Side-chain swaps in a nanobody modelled against FtsQ

The nanobody covered a patch of the cell division protein FtsQ, from Enterobacteriaceae, where the face of a helix lay beside the exposed edge of a β-sheet. Every structure and every effect on binding described here came from computation, not experiment.

Target sequence: MKVLQGYREMGQMLAKDRFTLKEAAMTARRSWQLTLNNDIKLNLGRGDTMKRLARFVELYPVLQQQAQTDGKRISYVDLRYDSGAAVGWAPLPPEESTQQQNQAQAEQQ

Starting nanobody (VHH) sequence: QVQLVESGGGLVQPGGSLRLSCAASGFPFPPQLMNWYRQVPGQGLEWVTSILLSGLTLYADSVKGRFTVSRDNPKSTVSLQMNSLKPEDTGVYYCMARQDLSSPEKHWGQGTQVTVSS

Structure prediction before any mutation:
């Protein structure tokens, strides 16, 4: 089944780079949407999803640096382009929310 | 020793186009990251776009589809083609470069004014 195989392949690629899939969905138009464990949403579309996911991994250090510089968090990354991405930003979560997230991850292990 | 010089700003009507350029000098090798920021009156600096040495690009959602960043590594230049300009694009546009992501140094240009008004 291509949906399950796609999910597994994307999860394996992300794990090599220390990301964890929190959720993966295919829209009615067969467009992949992913949510990572840090709540970043990725729009992969219908096209070459593995190449687009690899592009996100390459871009992530730049995105992370920009988020830290601007005091914001990455909300979504739209990878439905041939050679790049568009980025939506969100305000940083309250310090309490960050501490609760870290605590929940520790308790799950 | 590092210098960034922007050019190409001006006054345009809504729907118009401008092409900004940033000439970089003094880097020992092409910077890994080249950026455009803008300062909108009454607000802080807003990131607009980035381009990596590899040619990969990043855009703020507000400019995607309208702006195109490119770089010419042999000429040490980065360009920003701005199409379908809106009044909210008005501001001073700054070029910023980093040699690499591990470097804390940010190198800024002096800025070029873009005004979109009917």
């Amino acid at each position: 089944m291509k949906v399950l195989q796609g999910y597994r392949e994307m999860g394996q690629m992300l794990a090599k780079d220390r990301f964890t899939l929190k959720e993966a969905a295919m829209t009615a138009r067969r467009s992949w949407q992913l949510t990572l464990n840090n709540d970043i949403k990725l729009n992969l579309g219908r096209g070459d999803t593995m190449k687009r996911l690899a592009r996100f991994v390459e871009l992530y250090p730049v995105l992370q640096q920009q988020a830290q510089t601007d005091g914001k968090r990455i909300s979504y990354v739209d990878l439905r382009y041939d050679s790049g991405a568009a980025v939506g930003w969100a305000p940083l979560p309250p310090e309490e929310s960050t501490q609760q997230q870290n605590q929940a991850q520790a308790e799950q292990q | 020793q590092v210098q960034l010089v922007e050019s190409g700003g001006g006054l345009v009507q809504p729907g118009g186009s401008l092409r900004l350029s940033c000439a970089a000098s003094g880097f020992p090798f092409p910077p890994q990251l080249m950026n455009w920021y803008r300062q909108v009156p009454g607000q802080g600096l807003e990131w607009v776009t980035s381009i990596l040495l590899s040619g990969l690009t990043l855009y703020a959602d507000s400019v995607k589809g309208r702006f195109t960043v490119s770089r010419d590594n042999p000429k040490s230049t980065v360009s920003l083609q701005m199409n379908s300009l809106k009044p909210e694009d008005t501001g001073v546009y700054y070029c910023m470069a980093r040699q690499d992501l591990s470097s804390p140094e940010k190198h800024w240009g002096q800025g070029t004014q873009v005004t979109v008004s009917s």

Residues were numbered sequentially along each chain, not by an antibody scheme, and all swaps were in the binder. At the start, binder residues T57 and Y59 in CDR2 and D61 in the framework paired backbone to backbone with the target strand carrying A85 and V87. Binder leucines 33, 52, 56, 58 and 101 lay against the helix, while framework W47 reached target Q66, V87 and W89.

The first design combined G55V, L56I and Y59K in CDR2. G55 had grazed target S83, L56 had rested against R55, E58 and L59 of the target helix, and Y59 had paired with the strand. The calculation strongly disfavored this design and gave no reliable binding geometry. Valine may have strained a turn suited to glycine, although its effect was not isolated.

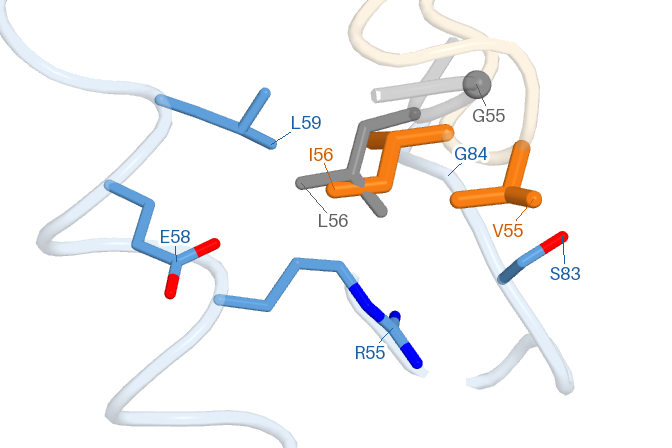
L56I and G55V are shown near target R55, E58, L59 and S83, with old side chains gray, new ones orange and target residues blue. These views use one predicted model apiece and draw its polar contacts as dashes; some don't hold up in repeat predictions, and the text doesn't count them.

The second design carried S54D, L56D and Y59Q. S54 had hydrogen-bonded to target E58, next to the helix contact of L56, while Y59 had held the strand. Predicted affinity was far lower than at the start, and the nanobody could not be placed with confidence. Two new carboxylates so near target E58 plausibly repelled it and each other.

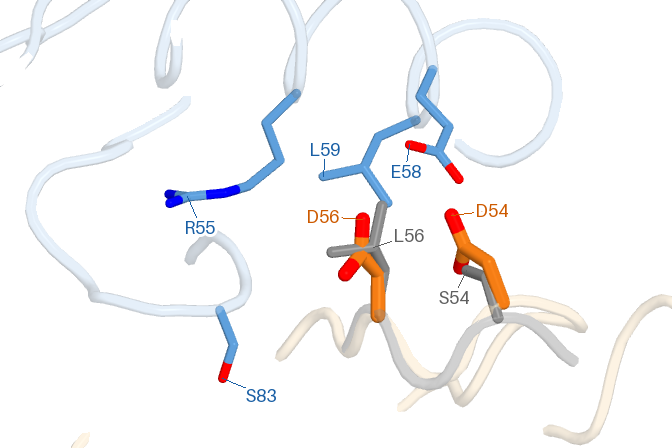
L56D and S54D are overlaid on the earlier pose beside target R55, E58 and L59.

Next, S54D was paired with S50I, replacing the serine bonded to target E58 and another that had only brushed target Q66. The design ranked worse than the start. Its placement was uncertain, but aspartate would normally be unable to donate the hydrogen bond that serine had offered E58, which may have contributed.

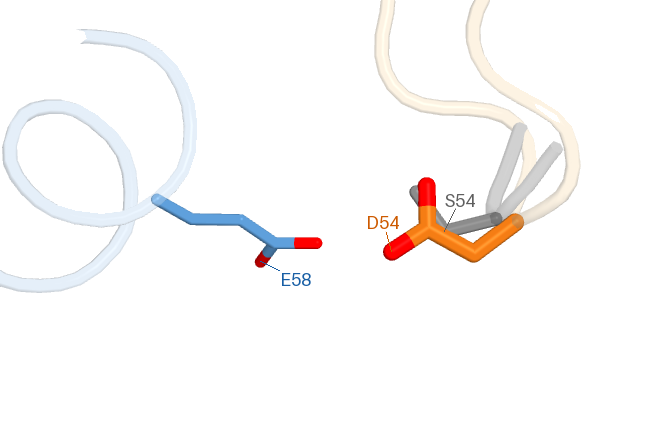
S54D is superimposed on the earlier pose next to target E58.

The fourth design introduced L52Y, L56S and K106S. L52 had lain against target L59 and V62, L56 had covered the adjoining helix surface, and K106 in CDR3 had just reached target T69. This was a much poorer predicted binder, with no dependable pose. Enlarging one leucine and shrinking the other may have spoiled the fit of CDR2 to the helix.

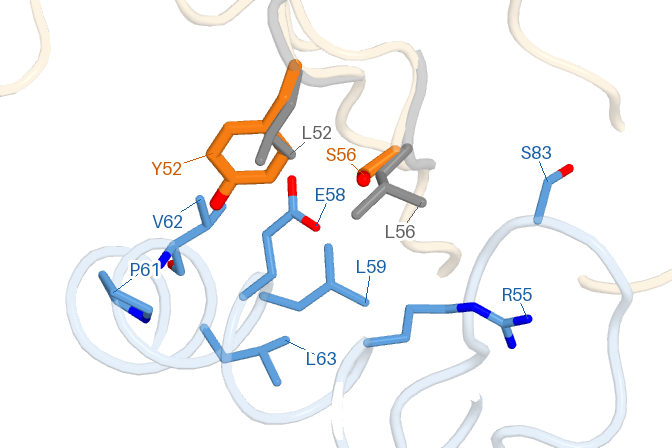
L52Y and L56S are laid onto the earlier pose among target R55, E58, L59 and V62.

L56I, T57A and Y59L followed. Alongside the helix contact of L56 and the strand pairing of Y59, T57 had bonded to the backbone of target S83 and paired with target A85. By the model, this design was less likely to bind than the start. The strand pairing survived, but I56 lost target R55 and A57 lost the bond to S83. Reduced coverage of the helix was a possible cause, though the contacts did not single out one swap.

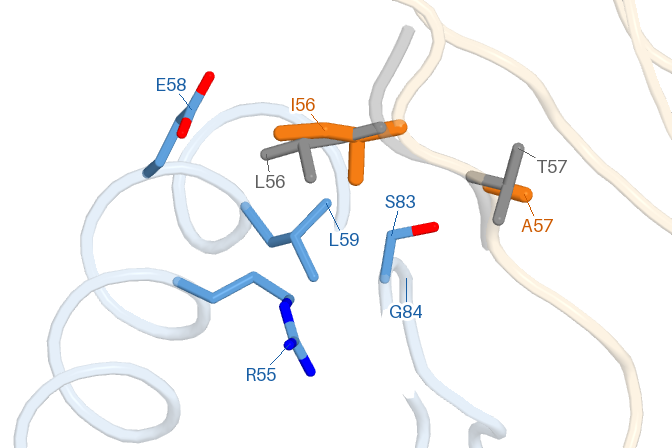
L56I and T57A appear with target R55, E58, L59 and S83.

The sixth design made the swaps T57S and L58A. T57 had bonded to target S83 and A85, and L58 had pressed against target L59, V62 and L63. Predicted affinity was much higher, and this design became the running best, with both swaps carried forward. S57 kept only the pairing with A85, and A58 touched only L59. Elsewhere, however, binder Y37, W47 and L52 gained packing against target Q66, L63 and E58, respectively. A smaller residue at 58 probably let the surrounding surface settle onto the helix, although the two swaps were not tested apart.

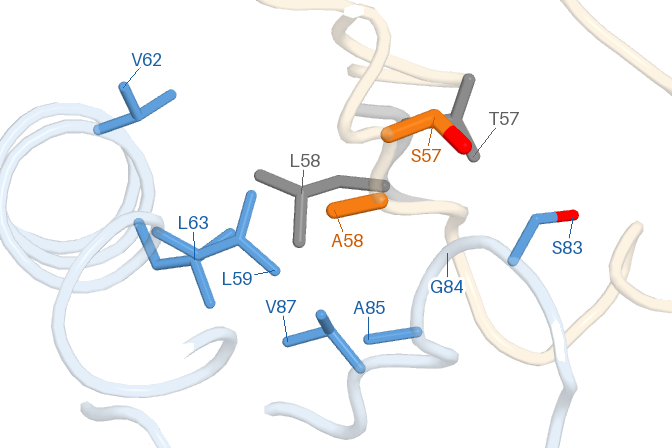
L58A and T57S are shown with target L59, V62, L63, S83 and A85.

L33R, S54T and Y59E were then made in the new running best. L33 in CDR1 had contacted target V62, S54 had bonded to target E58, and Y59 had paired with the strand. The design ranked far worse. R33 added hydrogen bonds to target Q65 and Q66, and E59 touched target A86, but T54 scarcely reached E58. The pose also shifted, and the packing recently gained by Y37, W47 and L52 disappeared. That poorer seating seemed to outweigh the added bonds.

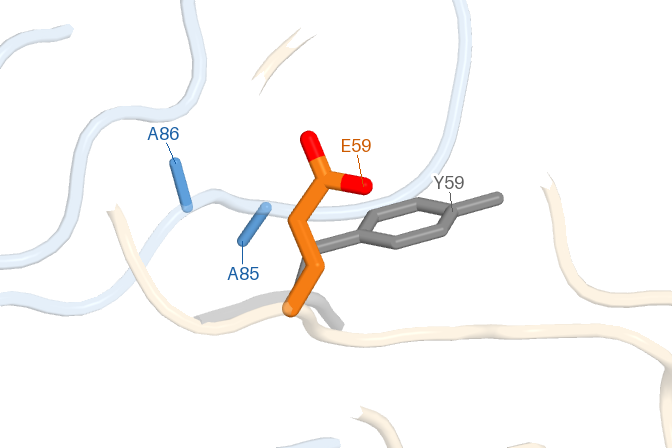
Y59E is drawn beside target A85 and A86.

The eighth design comprised S57I, A58L and R98L. S57 had paired with target A85, A58 had touched target L59, and R98 in CDR3 had hydrogen-bonded to target Q65. The combination was heavily disfavored by the calculation. L58 recovered its original contacts and binder K64 formed a salt bridge with target D78, among other gains, but L98 could not keep the bond to Q65. Y37, W47 and L52 again lost their added packing, consistent with leucine at 58 propping them away from the helix.

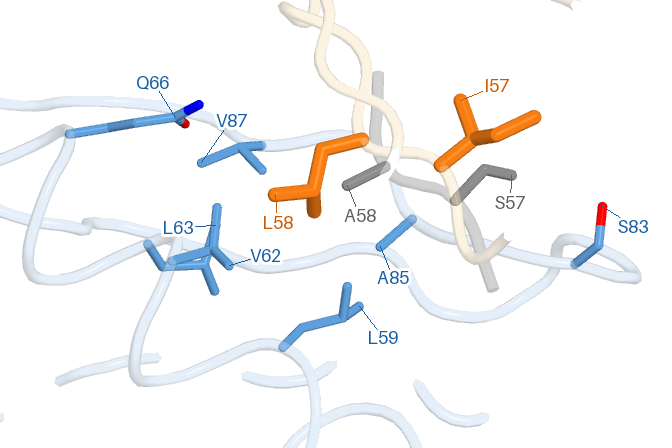
A58L and S57I appear among target L59, V62, L63, S83 and A85.

The next swaps were S54H, L56H and K106Q, at positions that had supplied the bond to target E58, packing around target R55 and a glancing contact with target T69. Predicted affinity fell far below that of the running best. H56 preserved the helix packing and itself bonded to E58, whereas H54 and Q106 made no lasting contact with the target. The new bond may have been a poor substitute for the one from S54.

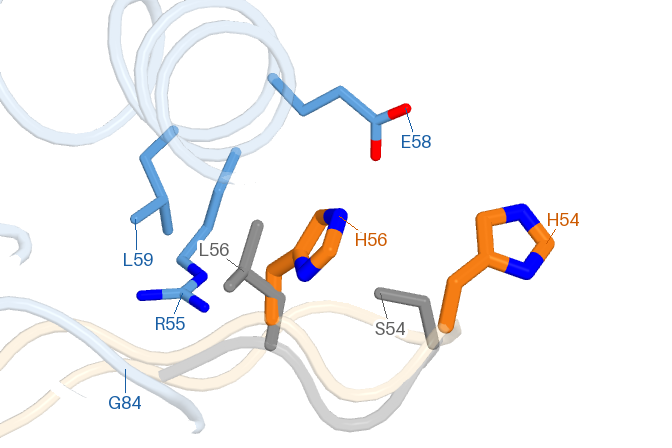
L56H and S54H are shown against target R55, E58 and L59.

In the tenth design, Y59S, R98K and K106R altered residues that had paired with the target strand, bonded to Q65 and skimmed T69, respectively. It ranked about level with the running best and was not carried forward. S59 kept the pairing, K98 kept the bond, and R106 both packed against and hydrogen-bonded to target T69, with no net benefit. Position 59 acted through its backbone, which probably explained why the aromatic ring could be spared here.

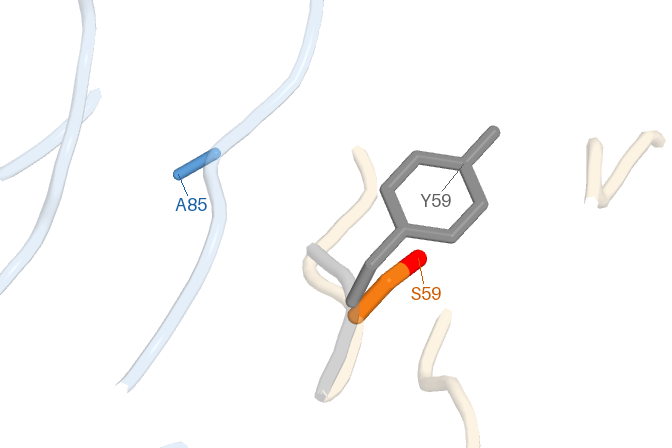
Y59S is drawn next to target A85.

S50D and L52I were tried together. In the running best, S50 had lightly touched target V62 and L52 had leaned on target E58. The model rated the design far less likely to bind and yielded no trustworthy pose. A charge beside the hydrophobic face of the helix could have been costly, as could the β-branched shape of isoleucine.

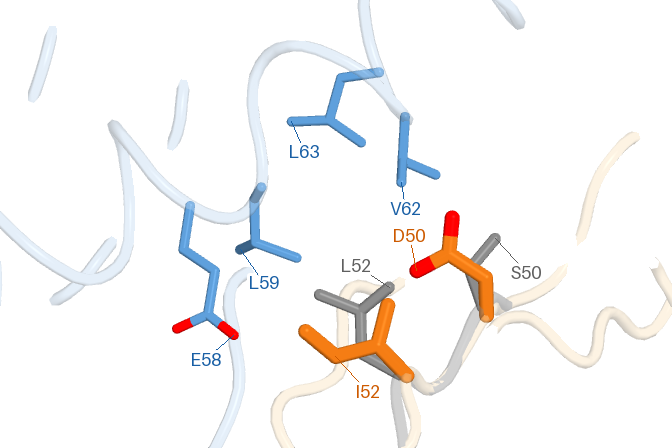
L52I and S50D are overlaid on the earlier pose near target E58, L59, V62 and L63.

The twelfth design, S50R with S57Y, replaced the serine near target V62 and the serine paired with target A85. It was a far poorer predicted binder. No contacts could be assigned reliably, but both new side chains may have been too large for a closely fitting part of the interface.

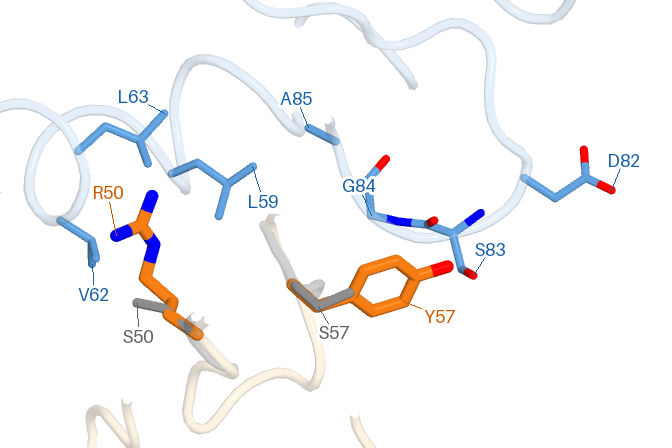
S57Y and S50R are superimposed on the earlier pose with target L59, V62, S83 and A85.

L56I was then combined with R98Q. L56 had covered target R55, E58 and L59, and R98 had bonded to target Q65. Predicted affinity was essentially unchanged, so the running best was retained. I56 maintained the helix contacts, this time including R55, and Q98 maintained the hydrogen bond. Position 98 therefore appeared not to need a positive charge.

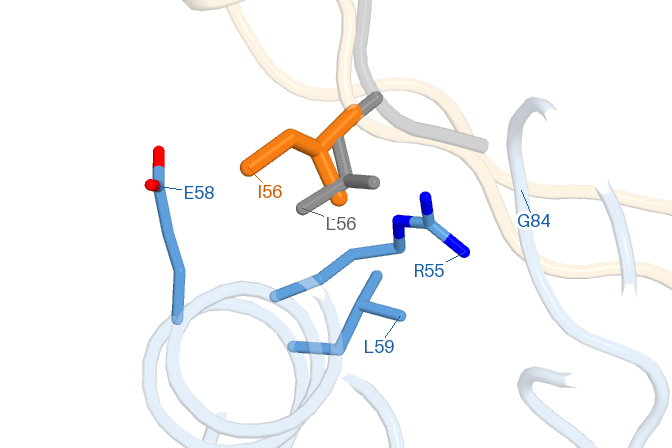
L56I appears beside target R55, E58, L59 and G84.

The fourteenth design brought together M34V, L56E and R98K. M34 in CDR1 had made no persistent target contact, L56 had lain across target R55, E58 and L59, and R98 had bonded to target Q65. The calculation favored this design, which became the running best with all three swaps. E56 still packed against R55 and L59, and it added a salt bridge to R55 and a hydrogen bond to the backbone of target G84, despite the like charge of E58 nearby. Binder L52 and K64 gained contact with target L59 and A85, respectively. Because V34 stayed off the interface and K98 simply kept its bond, glutamate was the likeliest source of the gain, though it was never tested alone.

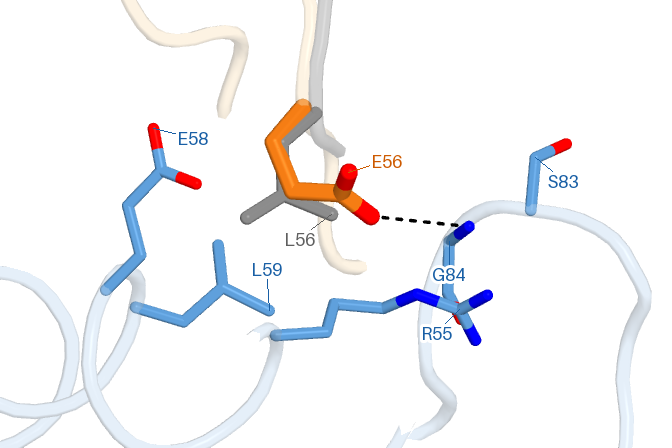
L56E is shown with target R55, E58, L59, S83 and G84.

On that background came E56R, A58V and L101F. E56 had formed the salt bridge with target R55, A58 had touched target L59, and L101 in CDR3 had rested on target V62 while its backbone bonded to Q65. The design ranked much worse, and its position on the target was unresolved. Repulsion between R56 and target R55, or renewed crowding at 58, could have been responsible.

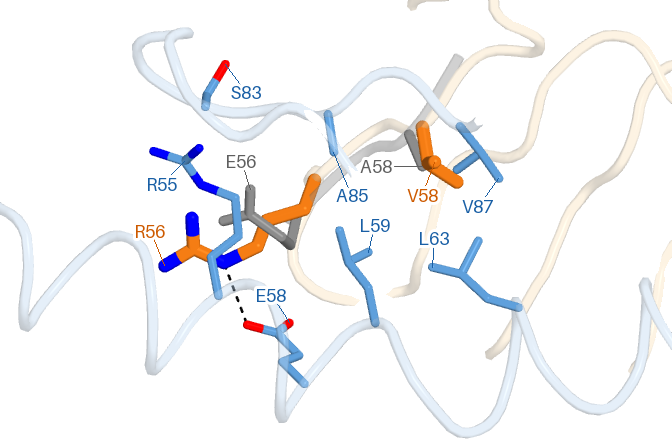
E56R and A58V are laid onto the earlier pose beside target R55, E58, L59 and L63.

Another design carried L33R, K98M and L101W. Both leucines had contacted target V62, and K98 and the L101 backbone had bonded to target Q65. Predicted affinity dropped sharply. R33 still touched V62 and bonded to Q65, and W101 lay against target P61 and V62, but the bonds from positions 98 and 101 were gone. Their loss, or the extra bulk and charge around V62, may have accounted for the result.

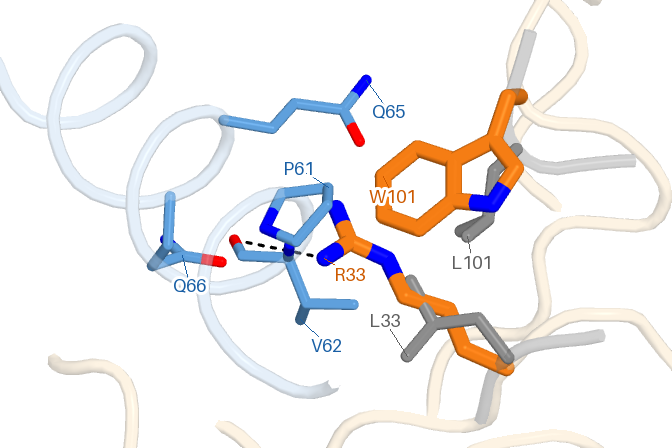
L101W and L33R are drawn with target P61, V62, Q65 and Q66.

The seventeenth design contained L52K, Y59N and L101Q. L52 had spanned target E58, L59 and V62, Y59 had paired with the strand, and L101 had met target V62 and Q65. It was much less likely to bind, by the model, and no convincing pose emerged. Polar replacements for both leucines probably left the hydrophobic helix face without suitable partners.

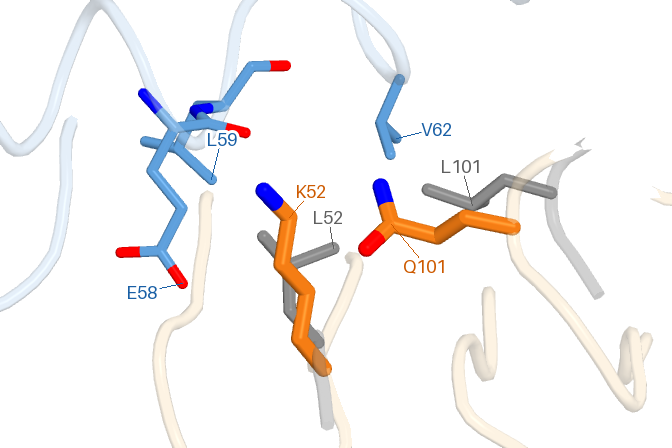
L52K and L101Q are overlaid on the earlier pose near target E58, L59 and V62.

The best design overall was the fourteenth, which differed from the start by M34V, L56E, T57S, L58A and R98K. It was a far better predicted binder than the starting nanobody, and its interface was modelled with confidence.

Final sequence: QVQLVESGGGLVQPGGSLRLSCAASGFPFPPQLVNWYRQVPGQGLEWVTSILLSGESAYADSVKGRFTVSRDNPKSTVSLQMNSLKPEDTGVYYCMAKQDLSSPEKHWGQGTQVTVSS

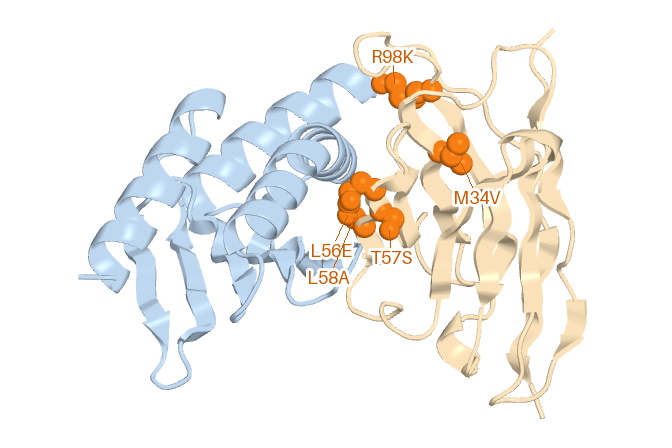
The whole final complex is shown with the target pale blue, the binder pale orange and the side chains that differ from the start as orange spheres.

Taken together, the predictions favored a binder that paired with the FtsQ strand edge while sitting closely against the neighboring helix. Binder positions 57, 59 and 61 carried the pairing with target A85 and V87 through their backbones, and serine at 57 with alanine at 58 gave the largest predicted gain. Leucines at 33, 52 and 101 surrounded target V62, while framework W47 bridged helix and strand and Y37 engaged target Q66. Around this core, the preferred polar partners were serine at 54 for target E58, glutamate at 56 for target R55 and G84, and a hydrogen-bonding side chain at 98 for target Q65, where arginine, lysine and glutamine all served.

The calculation disfavored designs with a residue larger than alanine at 58, a bulky one at 57, a nonpolar one at 98, or any tested replacement of S50, S54 or the leucines around target V62. Since swaps always came in groups, these position-by-position preferences remained inferences. Extra bonds did not by themselves raise predicted affinity, which appeared to depend on keeping the close fit to the helix.